The target is Transmembrane and TPR repeat-containing protein 2 from an arthropod, possibly just one domain of it: MHKQPPPLCFHQSLTLPSFSITAYGNLANILSSQGKKEEAEWAYKKALSYRSNMADVHYNLGILFQEQKRYHEALQEYKLAIQFRPRMASE

The starting binder is an antibody Fv, numbered sequentially along VH and VL: VH: QVHLEESGGGLVKPGGSLRLSCVASGFTFSDYDMSWIRQAPGKGLEWLSYIDGETGDTSNADSMKGRFTISRDNARSSLYLQVHSLRVEDTAVYYCARLGDDDSDSYFSFAHWGQGTLVTVSS VL: QSALTQPPSASGTPGQRVTISCSGSSSNRGIVLVHWYQQLPGTAPKLLIYSDNKRPSGVPDRFSGSRSGTSASLAISGLRSEDEADYYCAALDRTLEGLVFGTGTKVTVL

Computed backbone of the complex, before any changes:
């Protein structure tokens, strides 16, 4: 039968007007690939505000910071990426 | 070849309900997010709702909350919009649209549209 | 849901270049990933430009798009009679956290 959804994620998804949490990660990747770094940072952080433990999002945000020579911020994101993911070759 | 075909429109009295359908073909339906968009006669386009292809997570425009419910049936390659408590201002052509095309950069665009189904709300 | 601002109409003679502007409201509205749709009379909209400046397969290169900040532009070079249509921009609005359409521009070929 129906399981009760997690309260926090369900409430926050009801406040998002147009897109899913994974869509914000995809948006960020598009913006980053286009060199729109400020907008990409916003989108990555938006996705993480709804689910903070997405290792691939932390990794990609770290890359974005590194490309901007923001090395301390990049390091912090890479640490979080390692913390939140199982061992995978793709990273 | 991507094809989207809407149906279920018609004449409805104010306060009535309709279920709009969109049958998809020419692509793996569950791989793509979908939306409903409407256009009142002589007016512009209005986004209504979105549904994730994989998770089924939905989002609706604030103005449509509580009256419109988007859903999908991936086994039948079908998208639905249940519309309740219809008002005269809901008179419009309703389009289903697929998000994205072959280029991943196109994801946030409505790359493919059906031809629409007309809903007329009149006494 | 706020609409993006477009001129209600634009016109040109065959061969001319026509531009259509699309803008968000004041500086507190962040517009990203502008798309353009062409709607020929009596038909569904068709994706013309995506992600500010990219053309889907099959769209002629006389259609081009650009964006600077919260303003975007569609250009139609070498205007042809079959370009007579309504044109809509759309964008993700970061403040509303949703997709919004422009008010639409009717292009007339004189």
């Amino acid at each position: 039968m129906h399981k009760q959804p997690p309260p926090l994620c369900f409430h926050q998804s009801l406040t998002l007007p147009s897109f899913s949490i994974t869509a914000y990660g995809n948006l960020a990747n598009i913006l980053s690939s286009q060199g729109k770094k400020e907008e990409a940072e916003w989108a990555y952080k938006k996705a993480l505000s709804y689910r903070s433990n997405m290792a691939d999002v932390h990794y990609n945000l770290g890359i974005l910071f590194q490309e901007q020579k923001r090395y301390h911020e990049a390091l912090q994101e890479y640490k979080l990426a390692i913390q939140f993911r199982p061992r995978m070759a793709s990273e | 070849q991507v094809h989207l075909e809407e149906s279920g429109g018609g004449l409805v009295k104010p306060g009535g309900s309709l279920r709009l359908s969109c049958v998809a073909s020419g692509f793996t339906f569950s791989d793509y997010d979908m939306s409903w968009i409407r256009q009142a006669p002589g007016k512009g386009l209005e986004w209504l709702s979105y549904i994730d292809g994989e998770t089924g997570d939905t989002s609706n425009a604030d103005s449509m909350k509580g009256r419109f419910t988007i859903s999908r049936d991936n086994a039948r390659s079908s998208l639905y919009l249940q519309v309740h408590s219809l008002r005269v201002e809901d008179t419009a052509v309703y389009y289903c649209a697929r998000l994205g095309d072959d280029d991943s950069d196109s994801y946030f665009s409505f790359a493919h549209w059906g031809q629409g189904t007309l809903v007329t709300v009149s006494s | 849901q706020s609409a993006l601002t477009q001129p209600p109409s634009a016109s040109g003679t065959p061969g001319q270049r026509v531009t259509i502007s699309c803008s968000g409201s004041s500086s507190n509205r962040g517009i990203v990933l502008v798309h353009w749709y062409q709607q020929l009379p009596g038909t569904a909209p068709k994706l013309l430009i995506y992600s500010d400046n990219k053309r889907p397969s099959g769209v002629p290169d006389r259609f081009s798009g650009s964006r600077s900040g919260t303003s975007a532009s569609l250009a139609i070079s070498g205007l042809r009679s079959e370009d007579e249509a309504d044109y809509y921009c759309a964008a993700l609005d970061r403040t509303l956290e949703g997709l919004v359409f422009g008010t639409g521009t009717k292009v007339t070929v004189l």

The target site has a helical face, with hydrophobic L27, I30, L31 and W42 among polar residues such as Q34, E39 and K46, and loop stretches at M1 to K3 and P17 to S20. The starting binder has no reliable placement on the target. All structures and outcomes here are computed rather than measured, and real binding may differ.

## Variant 1

Does predicted binding rise after VH Y50A, VH F108Y and VL K54Y?

Result: No, it falls. The swaps remove a ring, add a hydroxyl and drop a positive charge, but without a reliable complex, contacts cannot explain the loss.

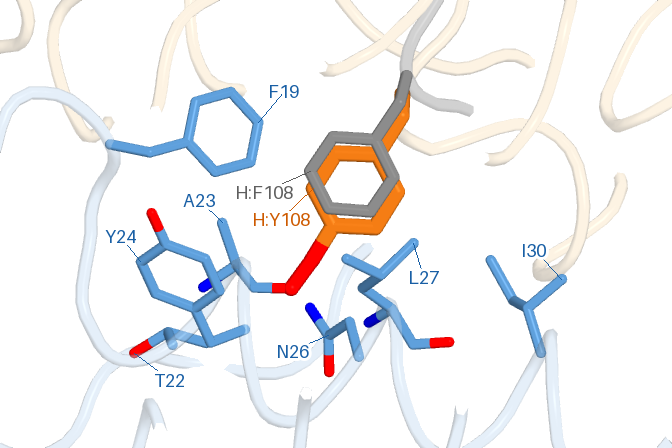
VH F108Y near target F19, A23, L27 and I30, with the old side chain gray, the new one orange and target residues blue. Throughout, dashed lines are the polar contacts of just the one model drawn; the text follows the consensus of the predictions, so the two can differ.

## Variant 2

Weaker or stronger: the binder with VH Y50E and VL L33P?

Result: Weaker, by prediction. An aromatic becomes an acid, and proline may distort CDR-L1, though the placement is too uncertain to tell.

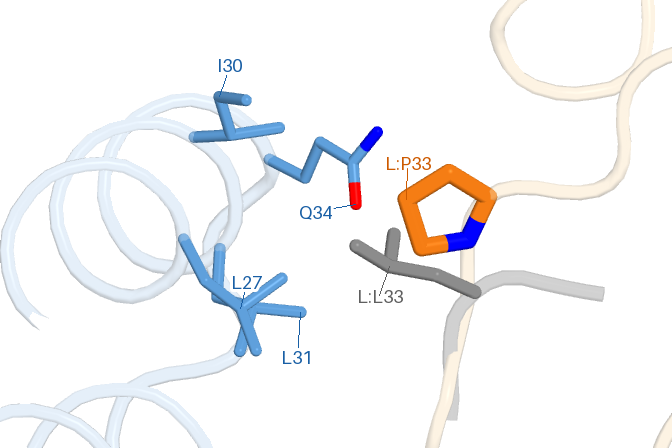
VL L33P beside target L27, I30, L31 and Q34.

## Variant 3

What is the expected effect of VH Y50M, VH S59M and VL V32Q?

Result: They are expected to diminish binding. CDR-H2 loses hydrogen-bonding hydroxyls and CDR-L1 becomes more polar, with no dependable contacts to interpret.

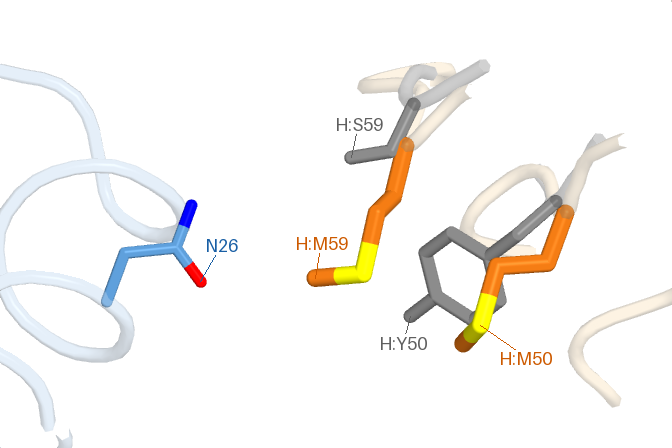
VH Y50M and S59M near target N26, with the old binder overlaid on the new pose.

## Variant 4

Would VL L33I and VL L92M make binding worse or better?

Result: Worse, as modelled. Both swaps keep hydrophobic character and alter shape, and the binder's position stays unresolved.

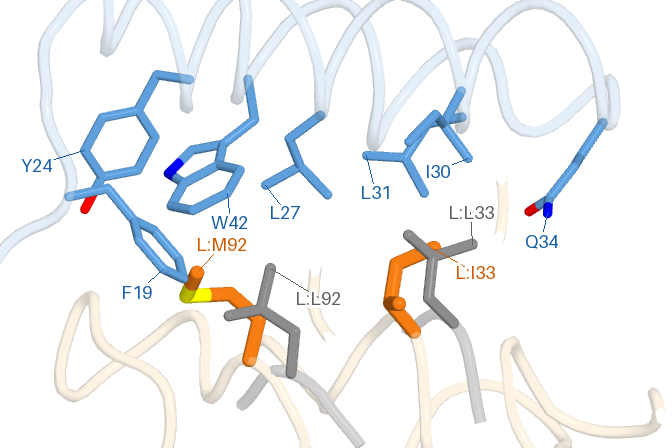
VL L33I and L92M with target F19, L27, I30 and L31.

## Variant 5

Is the combination of VH L99G, VH Y107F and VL L99W neutral?

Result: No, it is predicted to be detrimental. Glycine may loosen CDR-H3 while tryptophan adds bulk to CDR-L3, but no trustworthy contacts show the cause. The start remains the running best.

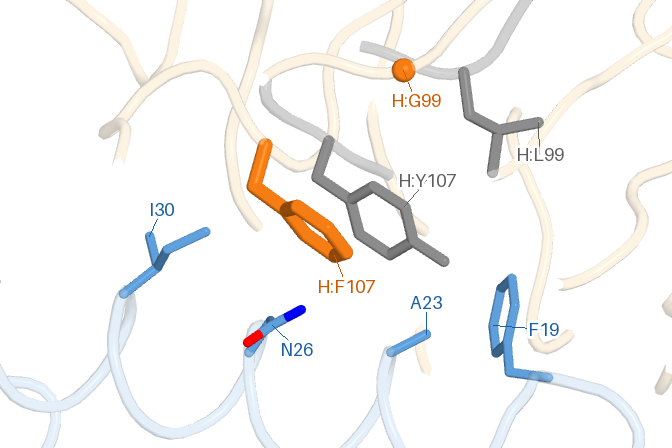
VH Y107F and L99G with target F19, A23, N26 and I30.

## Variant 6

After VH T58Y and VL L92I, does the binder hold more or less tightly?

Result: More tightly, the prediction suggests. A defined complex appears, in which VL I92 rests against target F19 and L27 while VH Y58 grazes target L16. Branched isoleucine plausibly suits that hydrophobic patch, though either swap could be responsible. Both enter the running best.

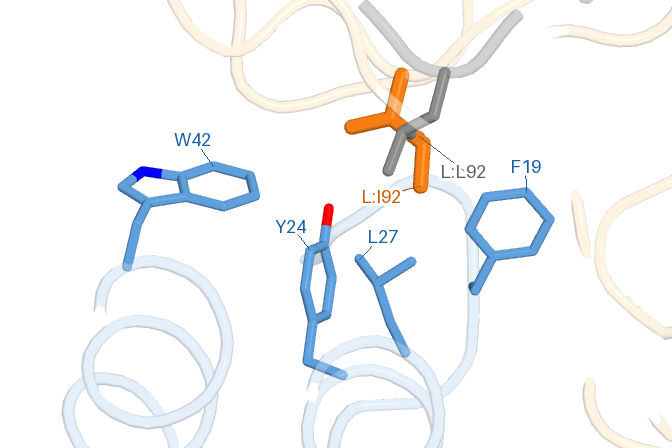
VL L92I among target F19, Y24, L27 and W42.

## Variant 7

Does predicted binding rise after VH D52E, VH D105N and VL S51N?

Result: Yes, it rises sharply. VH E52 hydrogen-bonds to target S20, which the shorter aspartate only lay against. VL N51 makes a backbone hydrogen bond with target Q34, where serine just brushed I30 and Q34. VH position 105 loses its charge and still skims target I30.

The binder also shifts. VH W47 moves from target S18 to F19, VH S59 bonds to the target S18 backbone, and VH Y50 loses its bond to target S20. Better polar pairing may explain the gain, and all three swaps carry forward.

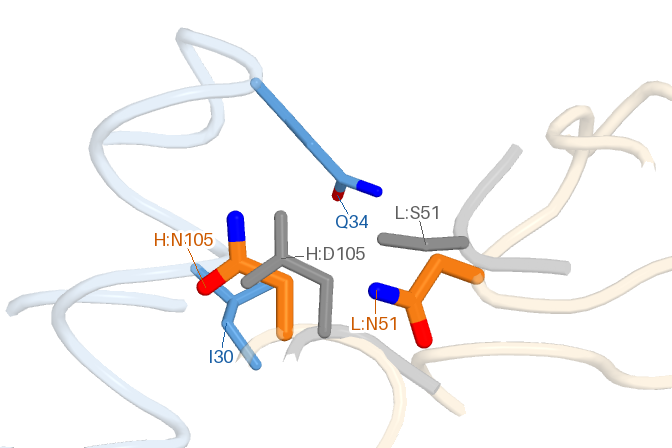
VL S51N and VH D105N beside target I30 and Q34.

## Variant 8

Weaker or stronger: the binder with VH S104N and VL L99W?

Result: Weaker, as computed. VH position 104 has no lasting target contact either way. VL W99 presses on target F19, which leucine only grazed, but the binder shifts: VH W47 leaves F19, and VH S59 and A61 leave target P17. Those losses may outweigh the gains, which include a bond from VL E97 to target Y24. The running best stands.

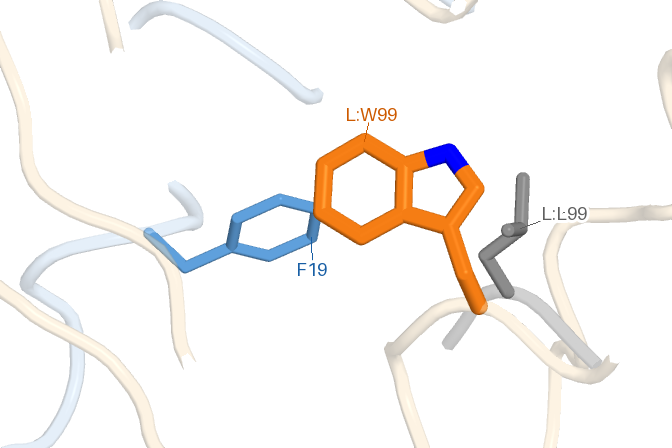
VL L99W at target F19, with the old binder overlaid on the new pose.

## Variant 9

What should we expect from VH Y58R, VL L33V and VL N51L?

Result: They are expected to diminish binding greatly. VH R58 loses the tyrosine's packing and hydrogen bond with target H2. VL L33 sat against target L27, I30 and L31, whereas the shorter valine hardly reaches L27 and L31. VL L51 trades the bond with target Q34 for contact with I30, and VL D52 loses Q34 too. Any of these could contribute, and none of the swaps is kept.

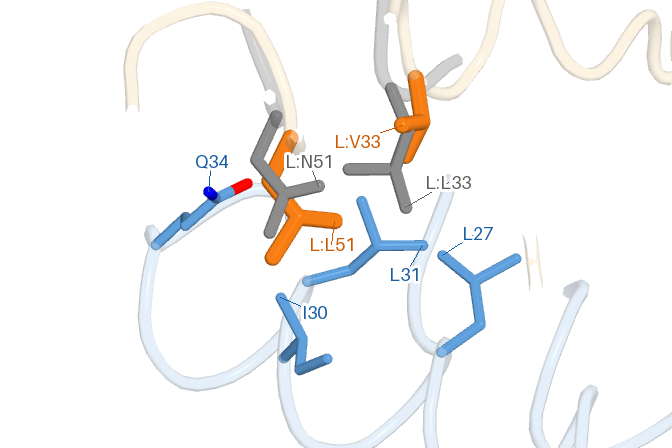
VL L33V and N51L with target L27, I30, L31 and Q34.

## Variant 10

Would VH S59T and VL R94W make binding worse or better?

Result: Far worse, by prediction, and the binder can no longer be placed reliably. VH S59 fitted against target P17 and S18 and bonded to the S18 backbone, so an extra methyl may crowd that loop. VL R94 lay on target W42 and formed a salt bridge with target E38, which tryptophan cannot make. Both swaps are dropped.

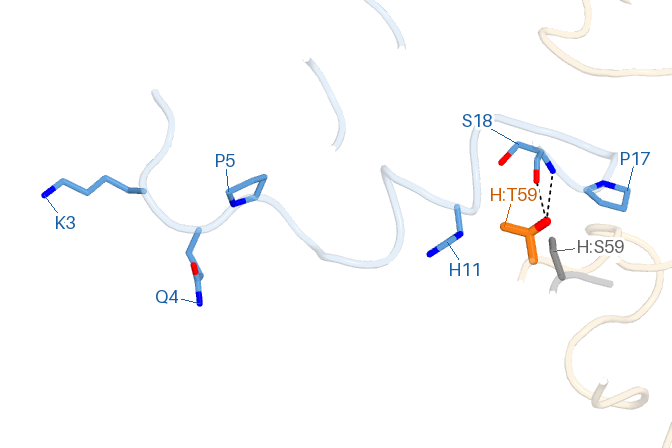
VH S59T near target K3, P17 and S18.

## Variant 11

Are VH S59F, VH F108A and VL V32P neutral together?

Result: No, they are predicted to be severely detrimental, leaving the complex undefined. Alanine removes the VH ring that covered target F19, A23, L27 and I30. Phenylalanine may be too large for the VH S59 niche, and proline replaces a VL valine that met target L31 and E39. The running best is unchanged.

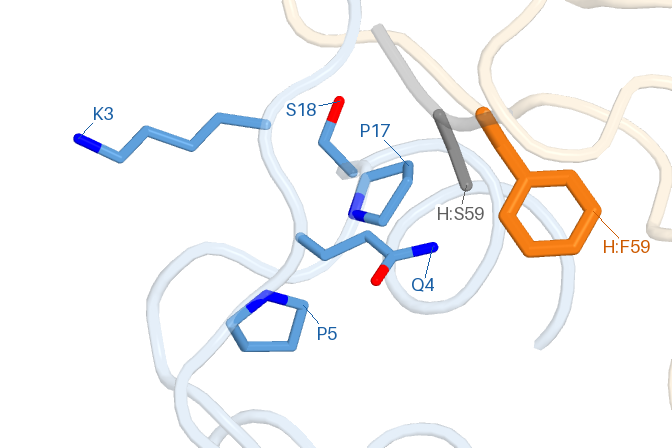
VH S59F near target K3, P5, P17 and S18.

## Variant 12

After VL R94K, G98L and L99W, does the binder hold more or less tightly?

Result: More tightly, as modelled. VL K94 keeps contact with target W42 but gives up the E38 salt bridge. VL L98 settles on target S18 and VL W99 on target F19, where the old residues only skimmed the loop. As the binder shifts, VH E52 gains a salt bridge with target K3 and VH Y50 bonds to the target S18 backbone, while VH W47 leaves the loop.

VL L99W also appears in two losing variants, so its value probably depends on its neighbours. All three swaps join the running best.

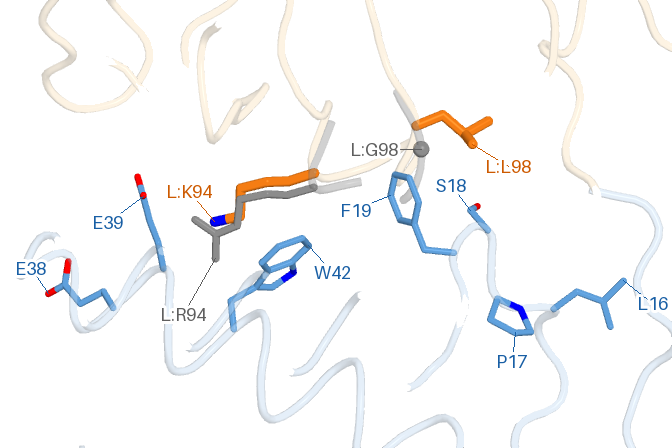
VL R94K and G98L with target S18, F19, E38 and W42.

## Variant 13

Does predicted binding rise after VH N105D, VL D52S and VL E97D?

Result: No, it falls steeply, and no dependable placement remains. VL E97 bonded to target S18, Y24 and Y50 and paired with K46, a network that aspartate may be too short to span. VL D52 bonded to target Q34, and VH N105 lay on hydrophobic target I30, where restoring a charge may be costly. None is retained.

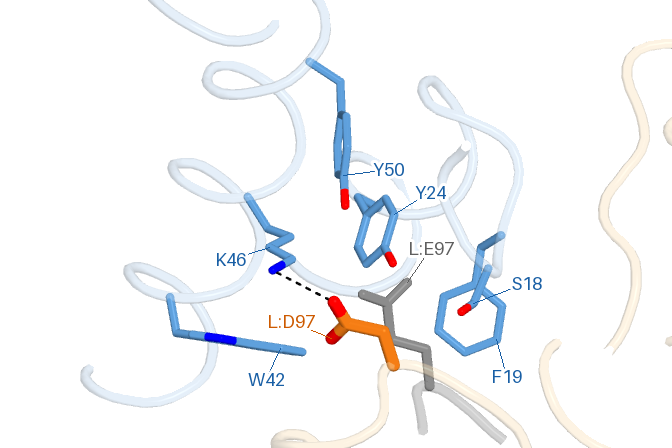
VL E97D among target S18, Y24, K46 and Y50.

## Variant 14

Weaker or stronger: the binder with VH S59V and VL L33Y?

Result: Much weaker, by prediction, with the binder's position uncertain. Valine puts a branched, nonpolar group beside the target S18 backbone, and tyrosine may overfill the leucine's space on target L27, I30 and L31. The running best stays.

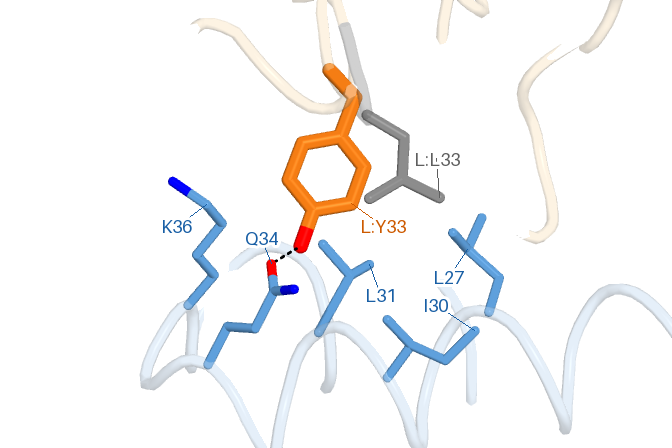
VL L33Y beside target L27, I30, L31 and Q34.

## Variant 15

What is the expected effect of VH S59E, VH F108L and VL D52E?

Result: They are expected to diminish binding greatly, and the complex loses definition. Leucine probably covers less of target F19, A23, L27 and I30 than the ring did. The longer glutamates may upset the bonds to target S18 and Q34. All are discarded.

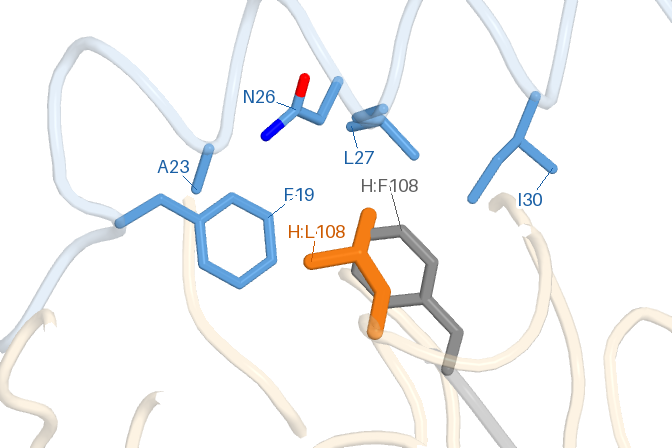
VH F108L with target F19, A23, L27 and I30.

## Variant 16

Would VH Y58I, VH S59N and VL N51Y make binding worse or better?

Result: Far worse, as computed. VH N59 bonds to the backbone of target P17 and S18, and VL Y51 keeps the target Q34 bond while adding contact with I30. However, VH position 58 loses target H2, VH position 59 loses M1, and VH E52 and D57 lose K3. Releasing the target's N-terminus probably outweighs the new contacts, and the swaps are not kept.

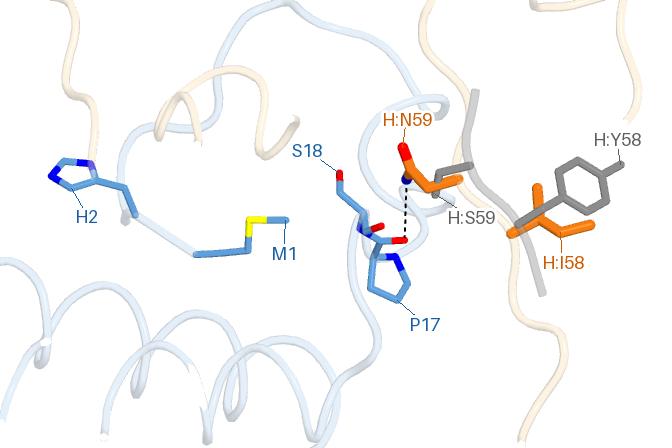
VH S59N and Y58I with target M1, H2, P17 and S18.

## What the target wants

Variant 12 is the overall best, predicted to bind far better than the start. It carries VH D52E, T58Y and D105N with VL S51N, L92I, R94K, G98L and L99W.

Its sequence: VH: QVHLEESGGGLVKPGGSLRLSCVASGFTFSDYDMSWIRQAPGKGLEWLSYIEGETGDYSNADSMKGRFTISRDNARSSLYLQVHSLRVEDTAVYYCARLGDDDSNSYFSFAHWGQGTLVTVSS VL: QSALTQPPSASGTPGQRVTISCSGSSSNRGIVLVHWYQQLPGTAPKLLIYNDNKRPSGVPDRFSGSRSGTSASLAISGLRSEDEADYYCAAIDKTLELWVFGTGTKVTVL

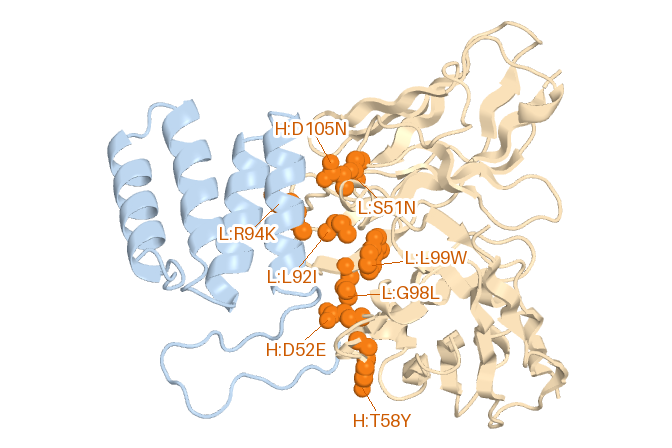
The final complex, with the target pale blue, the binder pale orange and side chains that differ from the start as orange spheres.

Because every variant combines swaps, preferences at single positions are inferences. The predictions favor hydrophobic cover over target F19, L27, I30 and L31, supplied by phenylalanine at VH 108, leucine at VL 33 and isoleucine at VL 92. Tryptophan at VL 99 fits in the company of VL K94 and L98.

Around that core, they favor polar groups of suitable reach. Glutamate at VH 52 meets target K3 and S20, glutamate at VL 97 meets target Y24, K46 and Y50, and VL N51 and D52 hold target Q34. Tyrosine at VH 58 and a small serine at VH 59 secure the target's N-terminus and S18.

The predictions disfavor every tested combination that replaces VH Y50, VH S59, VH F108 or VL L33, even conservatively. They also argue against gaining local contacts at the cost of the hold on target M1 to K3.